Q: The target is a DinB-like domain-containing protein from Bacteroidota.

Target sequence: MSLVGAAKNEILVVVNQALLDFNHINSESWNEKPNPNQWSRKELLGHLIDSASNNLRRLIVGQYEQGTKIVYHQDEWVSYQNYQEMDIDDLKMLWKLMNEQIARVIGRIPQSKLDNTCDTGKAGVEIHNLVYFIEDYIVHLNYHLKQINDPNFNTHK

Starting minibinder: MDAMTFFALLRLMYRNGPSEEELKELARAVASKMPPEERKEFLEFFRRMLRLAERYERRDRRRDDD

Backbone model:
Amino acid sequence: MSLVGAAKNEILVVVNQALLDFNHINSESWNEKPNPNQWSRKELLGHLIDSASNNLRRLIVGQYEQGTKIVYHQDEWVSYQNYQEMDIDDLKMLWKLMNEQIARVIGRIPQSKLDNTCDTGKAGVEIHNLVYFIEDYIVHLNYHLKQINDPNFNTHK
Amino acid sequence: MDAMTFFALLRLMYRNGPSEEELKELARAVASKMPPEERKEFLEFFRRMLRLAERYERRDRRRDDD
Repeated sequence: MSLVGAAKNEILVVVNQALLDFNHINSESWNEKPNPNQWSRKELLGHLIDSASNNLRRLIVGQYEQGTKIVYHQDEWVSYQNYQEMDIDDLKMLWKLMNEQIARVIGRIPQSKLDNTCDTGKAGVEIHNLVYFIEDYIVHLNYHLKQINDPNFNTHK
Repeated sequence: MDAMTFFALLRLMYRNGPSEEELKELARAVASKMPPEERKEFLEFFRRMLRLAERYERRDRRRDDD
């Protein structure tokens, strides 16, 4: 199976399993912050939405431009999105649909475009190709889902 | 061997919690059943993905460390 086919399928597998796992987290636990300076579970899920949004942009723009700078500042994004005030079922649905869309886009990327690049450097130049963005997206997804689903989330500092 | 195998191993790491060293041992065991050419490619892919995972661990530690 190709990288893009495998990545598409893996994103869908991870998302479907996570939605089942989320059923074990009550609504109060979604809003709790471990301390004032750390994101709640809602804000972490929102960060995954922002990751989907910005990486979808990289994966699309990277198919028709080279080296385009596409960066984002995650703290400002989460702050301005105000995920804490969202209904959790709406947040879950938005996250699900964003991931289904990025998976669909990934699965259609021609092999000939995988070496195309974007620049992700916030303070300078950091060039990566589309393979990097696909692989990194899945790692980042798994990493933060572990945090959200950690039953000891609110006991960590 | 291919990206599907690594993505499954990555998911196992995050869900079932084997240590990084246990995951490396599992990856080597899987690789030992492959033809040598496929083995090298698989292990290079595995190392690349593991470095990405370690980078996120370091960033969150610096960012969320109290």

A: All structures and effects here are computed predictions about the interface, not measurements.

Q: What do the binder mutations Ala3Val, Leu52Val and Asp60Glu do?

A: Predicted affinity is far lower, so the starting design remains the current lead. There, Ala3 touches target Leu3, Leu52 rests against target Tyr132, Glu135, Asp136 and Val139, and Asp60 hydrogen-bonds to target Tyr143 and Gln147. The variant cannot be placed reliably, leaving the cause uncertain.

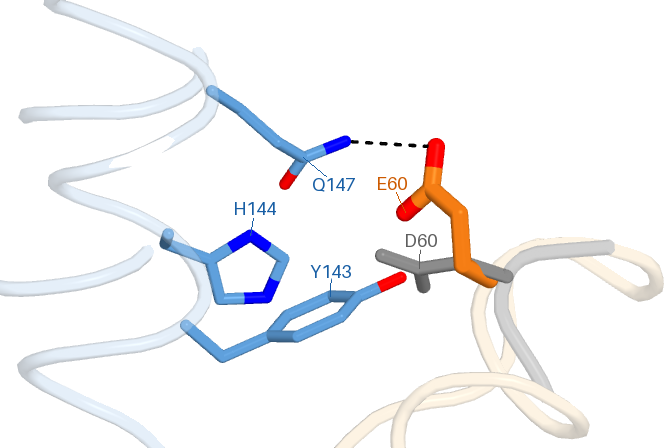
Asp60Glu near target Tyr143, His144 and Gln147, with the old side chain gray, the new one orange and target residues blue. These views use one predicted model apiece and draw its polar contacts as dashes; the discussion ignores those that don't recur across predictions.

Q: And Arg55Gln, Tyr56Phe and Asp60Asn?

A: The variant underperforms in silico, with no dependable binding mode. It removes the charge and hydroxyl through which Arg55 and Tyr56 engage target Asp136, and neutralizes Asp60. Weaker polar pairing is a plausible explanation.

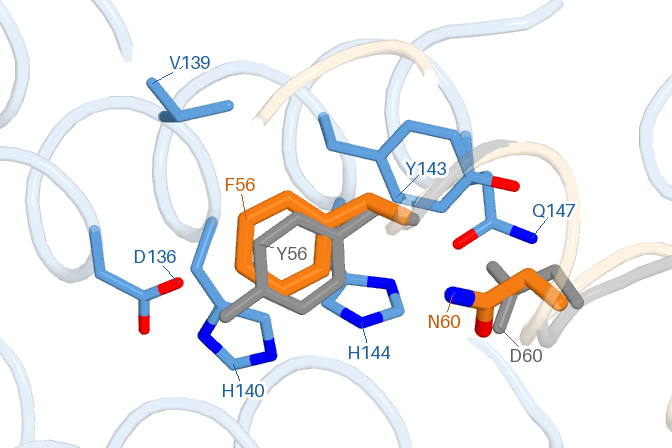
Tyr56Phe and Asp60Asn near target Asp136, Tyr143 and Gln147.

Q: How about Ala3Ile, Leu23Ser and Lys24Arg?

A: These are predicted to be helpful and enter the current lead. Ile3, in the first helix, offers target Leu3 more hydrophobic surface than alanine, while positions 23 and 24 stay off the interface. Binder Arg55 gains a salt bridge to target Glu126, and Tyr56 a hydrogen bond to target Asp136's backbone, though some packing is lost elsewhere. No mutation can be credited alone.

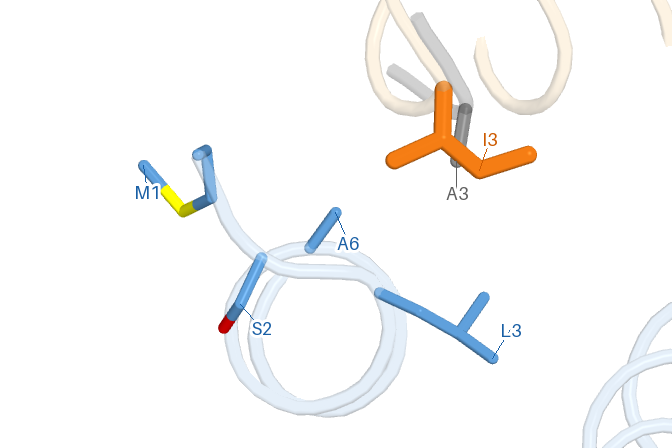
Ala3Ile near target Leu3 and Ala6.

Q: What about Phe7Ile, Arg63Lys and Asp64Thr?

A: They are predicted to be very harmful, and the binder's placement becomes uncertain. Phe7 spans target Leu3, Ala6, Ala7, Glu10 and Ile138, a patch isoleucine may be too small to cover. The variant also alters Arg63, which meets target Trp39 and Asp75, and Asp64, beside target Gln38.

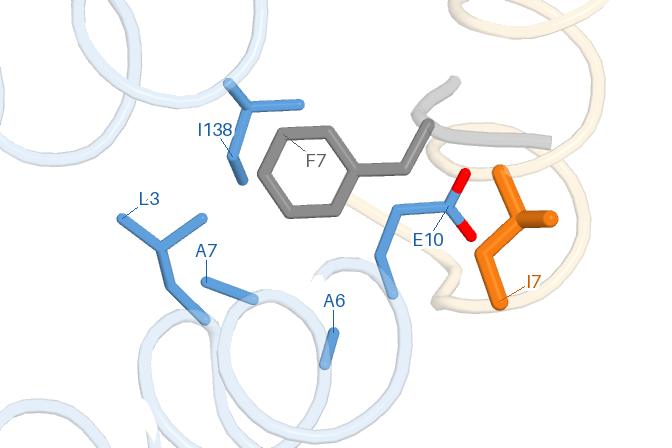
Phe7Ile near target Leu3, Glu10 and Ile138.

Q: How do Tyr14Trp, Glu57Lys and Asp60Thr fare?

A: Predicted affinity is lower. Trp14 keeps target Asn142 but exchanges Tyr143 and Lys146 for Val139, and position 57 still only grazes target Tyr143. Thr60 hydrogen-bonds to that tyrosine but misses target Gln147, which may contribute to the drop.

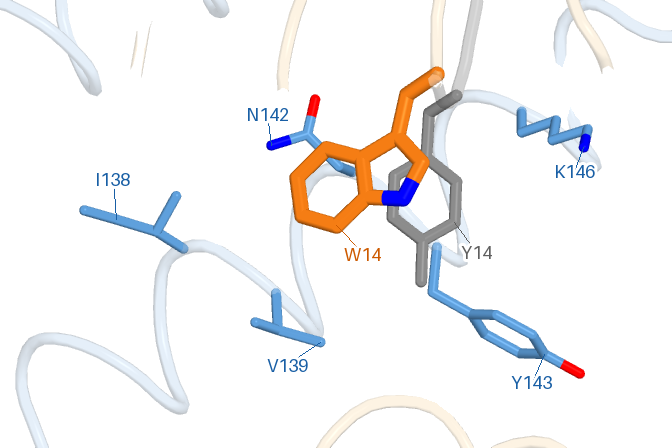
Tyr14Trp near target Val139, Asn142 and Tyr143.

Q: What happens with Arg15Asn, Arg48Asn and Arg55Asn?

A: The variant underperforms badly in silico and has no trustworthy pose. These arginines form salt bridges with target Asp21, Glu135 and Glu126, respectively. Short, neutral asparagines probably suit this acidic surface less well.

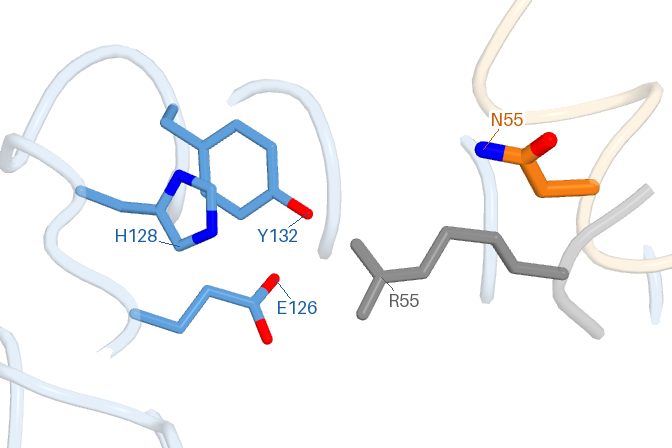
Arg55Asn near target Glu126 and Tyr132.

Q: And Ile3Ala, Arg59Tyr and Asp66Ser?

A: This set is predicted to be harmful. Ala3 still touches target Leu3, with less bulk, while positions 59 and 66 lose faint contacts with target Gln74 and Asn37. Binder Tyr56 loses its bond to target Asp136's backbone, and Arg63 its salt bridge to target Asp75. This fits a preference for isoleucine at position 3 without isolating it.

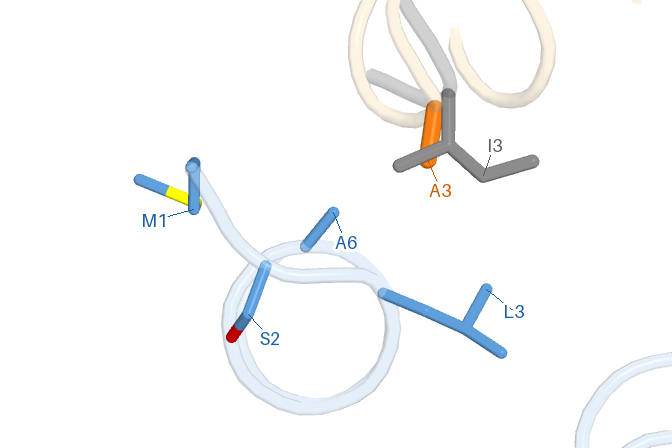
Ile3Ala near target Leu3 and Ala6.

Q: What do Leu52Tyr and Tyr56Phe do?

A: Predicted affinity is much lower. In the third helix, Tyr52 retains target Val139 but loses leucine's contacts with Tyr132 and Asp136. Phe56 still lies against target Val139, His140 and Tyr143, but has no hydroxyl to bond with Asp136. Both a poorer fit and lost hydrogen bonding could matter.

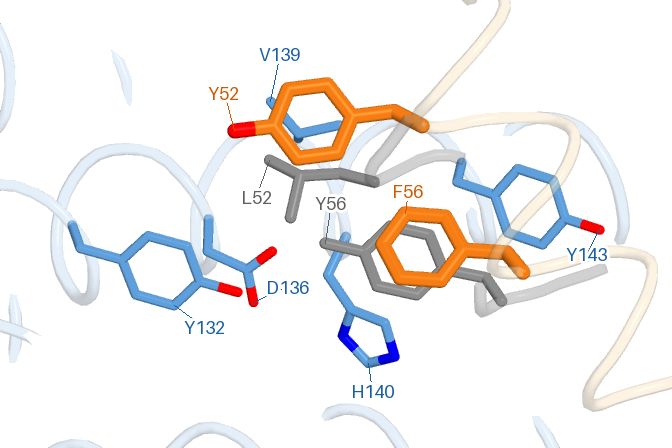
Leu52Tyr and Tyr56Phe near target Tyr132, Asp136 and Val139.

Q: How about Arg55Phe, Tyr56Val and Arg63Thr?

A: In silico, this variant underperforms. Phe55 only brushes target Glu126 and Tyr132, where arginine makes polar bonds. Val56 keeps the packing but cannot hydrogen-bond to target Asp136, and Thr63 leaves target Trp39 and Asp75. Binder Asp60 also swaps its usual partners for target His140. A new salt bridge from binder Arg59 to target Asp136 apparently cannot compensate.

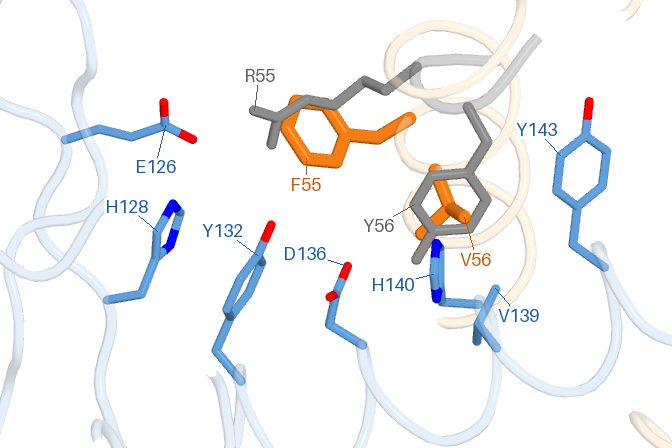
Arg55Phe and Tyr56Val near target Glu126, Tyr132 and Asp136.

Q: What comes of Arg11His, Arg48Met and Asp64Glu?

A: The combination is predicted to be severely harmful, with no reliable model of the complex. Arg11 and Arg48 pair with target Glu10 and Glu135, and losing their positive charges is a likely cause. Lengthening Asp64, beside target Gln38, could also contribute.

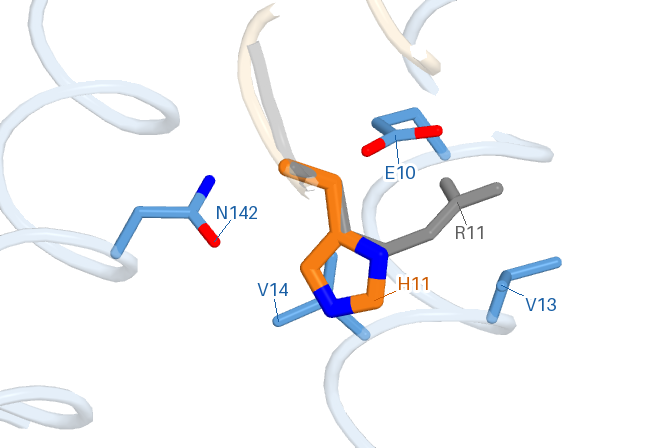
Arg11His near target Glu10 and Val13.

Q: And Lys40Arg, Ala53Val and Asp65Arg?

A: The variant outperforms the current lead in silico and replaces it. Ala53 hardly reaches target Tyr143, whereas the larger valine settles against it, as binder Asp60 now does too. Positions 40 and 65 make no lasting target contact. Closer packing may explain the gain, though valine is not tested alone.

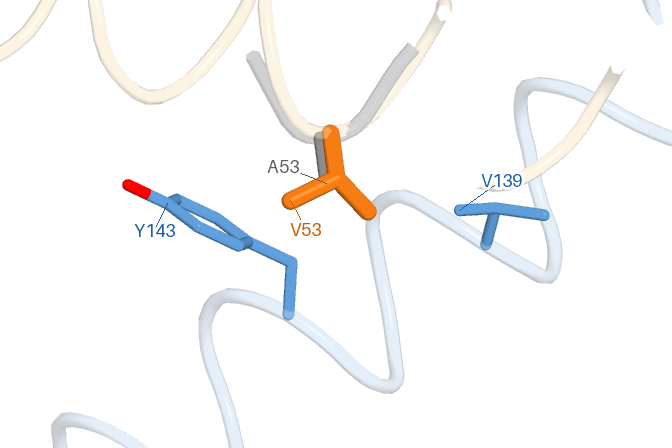
Ala53Val near target Val139 and Tyr143.

Q: What about Met4Ser, Arg15Leu and Pro18Leu?

A: Predicted affinity is lower. Met4 covers target Met1 and Ala6, which little serine scarcely reaches, plausibly costing hydrophobic contact. Leu15 gives up arginine's contacts with target Gln17 and Asp21, and loop position 18 loses a light touch on target Lys146.

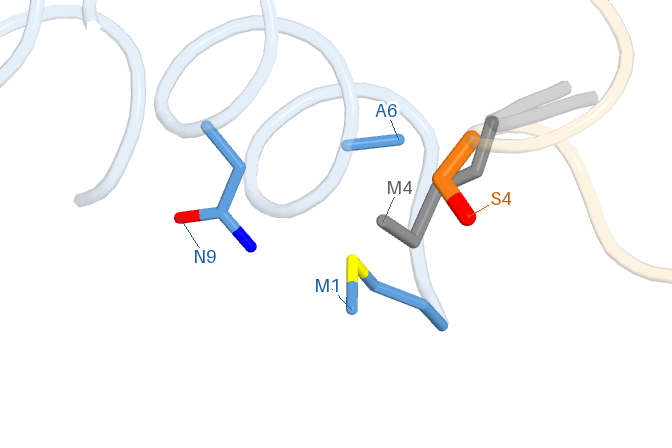
Met4Ser near target Met1 and Ala6.

Q: How do Tyr56Trp, Asp60Glu and Arg63Ala fare?

A: They underperform by a wide margin in silico, and where the binder sits is unclear. Larger side chains may disrupt the hydrogen bonds from Tyr56 to target Asp136 and from Asp60 to target Tyr143 and Gln147. Alanine also removes the side chain that touches target Trp39.

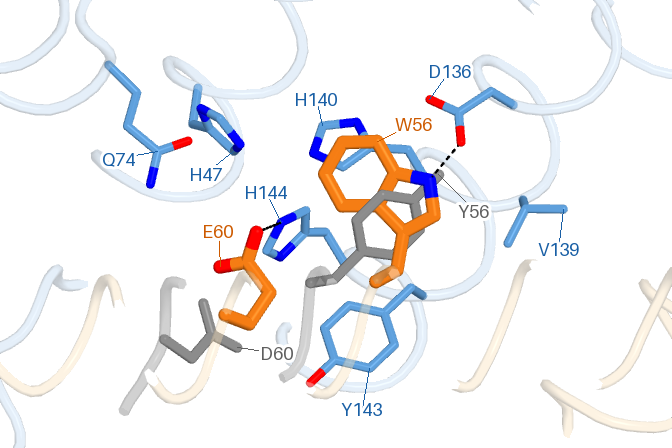
Tyr56Trp and Asp60Glu near target Asp136, His140 and Tyr143.

Q: What happens with Met4Leu, Arg59Lys and Asp60Thr?

A: These are predicted to be strongly harmful. Leu4 preserves contact with target Met1 and Ala6, and Lys59 loses only a glancing contact with target Gln74. Thr60 again bonds to target Tyr143 but not Gln147, and both it and binder Val53 stop packing against that tyrosine. Position 60 is a reasonable suspect.

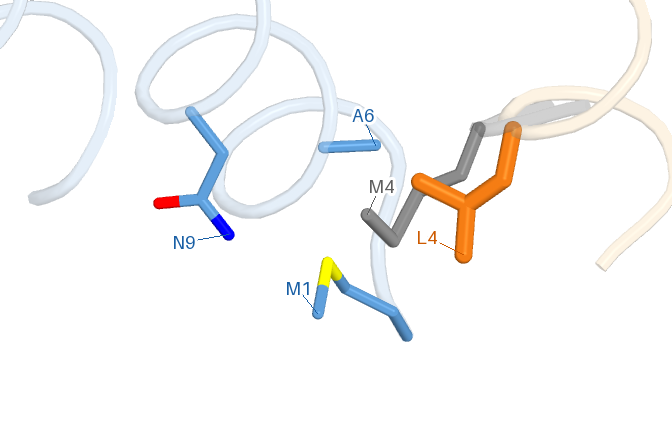
Met4Leu near target Met1 and Ala6.

Q: And Tyr14Ile, Met49Asn and Arg55Lys?

A: Predicted affinity is far higher, making this the current lead. Asn49 keeps methionine's contact with target Val139 and adds a hydrogen bond to target Glu135. Lys55 still bonds to target Tyr132 but moves its salt bridge from Glu126 to Asp136. Ile14 trades target Tyr143 and Lys146 for Val139 while keeping Asn142, which binder Arg11 and Arg15 now also reach. Trp14 has the same partners in a losing variant, so those contacts alone do not explain the gain. The new polar pairings may help.

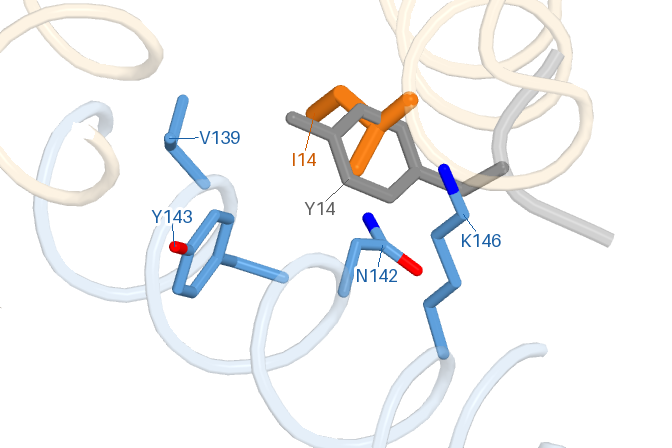
Tyr14Ile near target Val139, Asn142 and Tyr143.

Q: What do Arg15Thr and Pro18Leu do?

A: The pair is predicted to be helpful and joins the current lead. Arg15 hydrogen-bonds to target Asn142 and lies along Leu145 and Lys146, whereas Thr15 just skims Lys146. Neither residue at position 18 holds a target contact. The contacts do not explain this improvement.

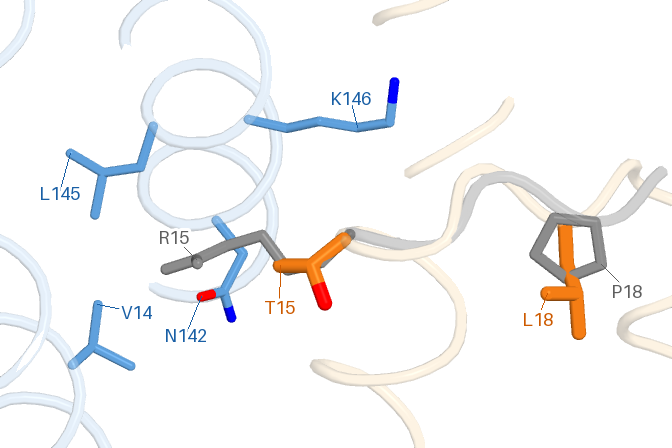
Arg15Thr and Pro18Leu near target Asn142, Leu145 and Lys146.

Q: How about Ile14Val and Gly17Phe?

A: This variant greatly underperforms in silico. The shorter Val14 keeps target Asn142 but loses Val139. Phe17 makes fuller contact with target Lys146, though replacing glycine may strain the binder's loop. Binder Phe45 also loses target Glu135, and Tyr56's backbone loses a hydrogen bond to target Tyr143.

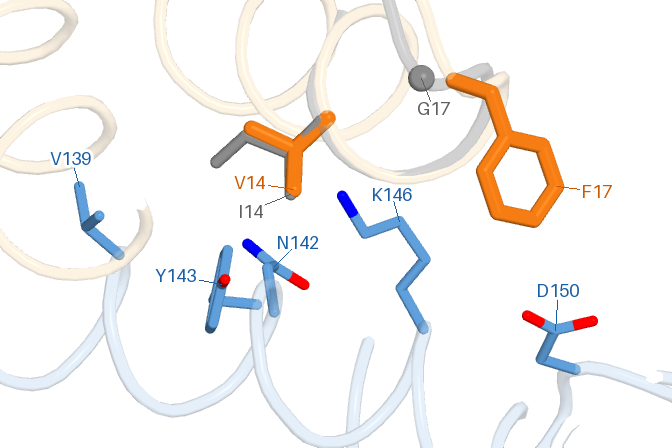
Ile14Val and Gly17Phe near target Val139, Asn142 and Lys146.

Q: Which design is best overall?

A: The variant that adds Arg15Thr and Pro18Leu. It also carries Ala3Ile, Tyr14Ile, Leu23Ser, Lys24Arg, Lys40Arg, Met49Asn, Ala53Val, Arg55Lys and Asp65Arg. Its predicted affinity is far higher than the starting design's, and its interface is modelled with confidence.

Final sequence: MDIMTFFALLRLMITNGLSEEESRELARAVASKMPPEERREFLEFFRRNLRLVEKYERRDRRRDRD

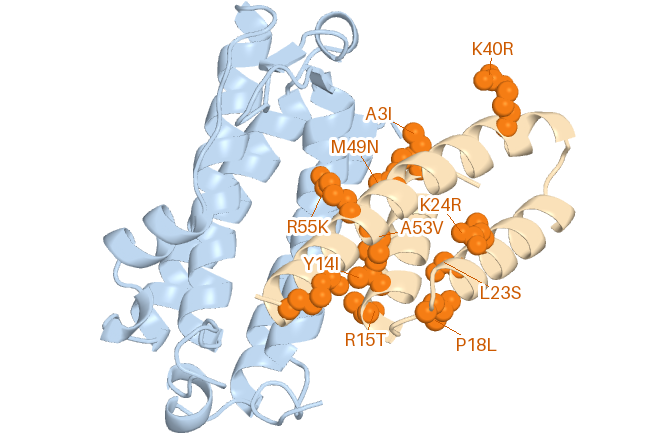
The final complex, with the target pale blue, the binder pale orange and side chains that differ from the start as orange spheres.

Q: What does this target want from a binder?

A: The predictions favor hydrophobic packing bordered by well-matched polar groups, although mutations always come in combination, so individual preferences are inferred.

On the binder's first helix, they favor hydrophobic Ile3 and Met4 and aromatic Phe7 over the patch around target Leu3 and Ala6. Positively charged Arg11 pairs with target Glu10, and Ile14 reaches target Val139.

On the third helix, Leu52 and Val53 supply aliphatic packing around target Val139. Arg48 and Asn49 offer target Glu135 a positive charge and a hydrogen-bond donor. Lys55 and the hydroxyl of Tyr56 do the same for target Asp136. Asp60 provides a short carboxylate for target Tyr143 and Gln147, and Arg63 pairs with target Asp75.

The predictions argue against neutralizing binder positions 11, 48 or 55, shrinking Met4, Phe7 or Ile14, and possibly adding bulk at Gly17. Every variant that replaces Leu52, Tyr56 or Asp60 underperforms in silico, even when the replacement is chemically similar.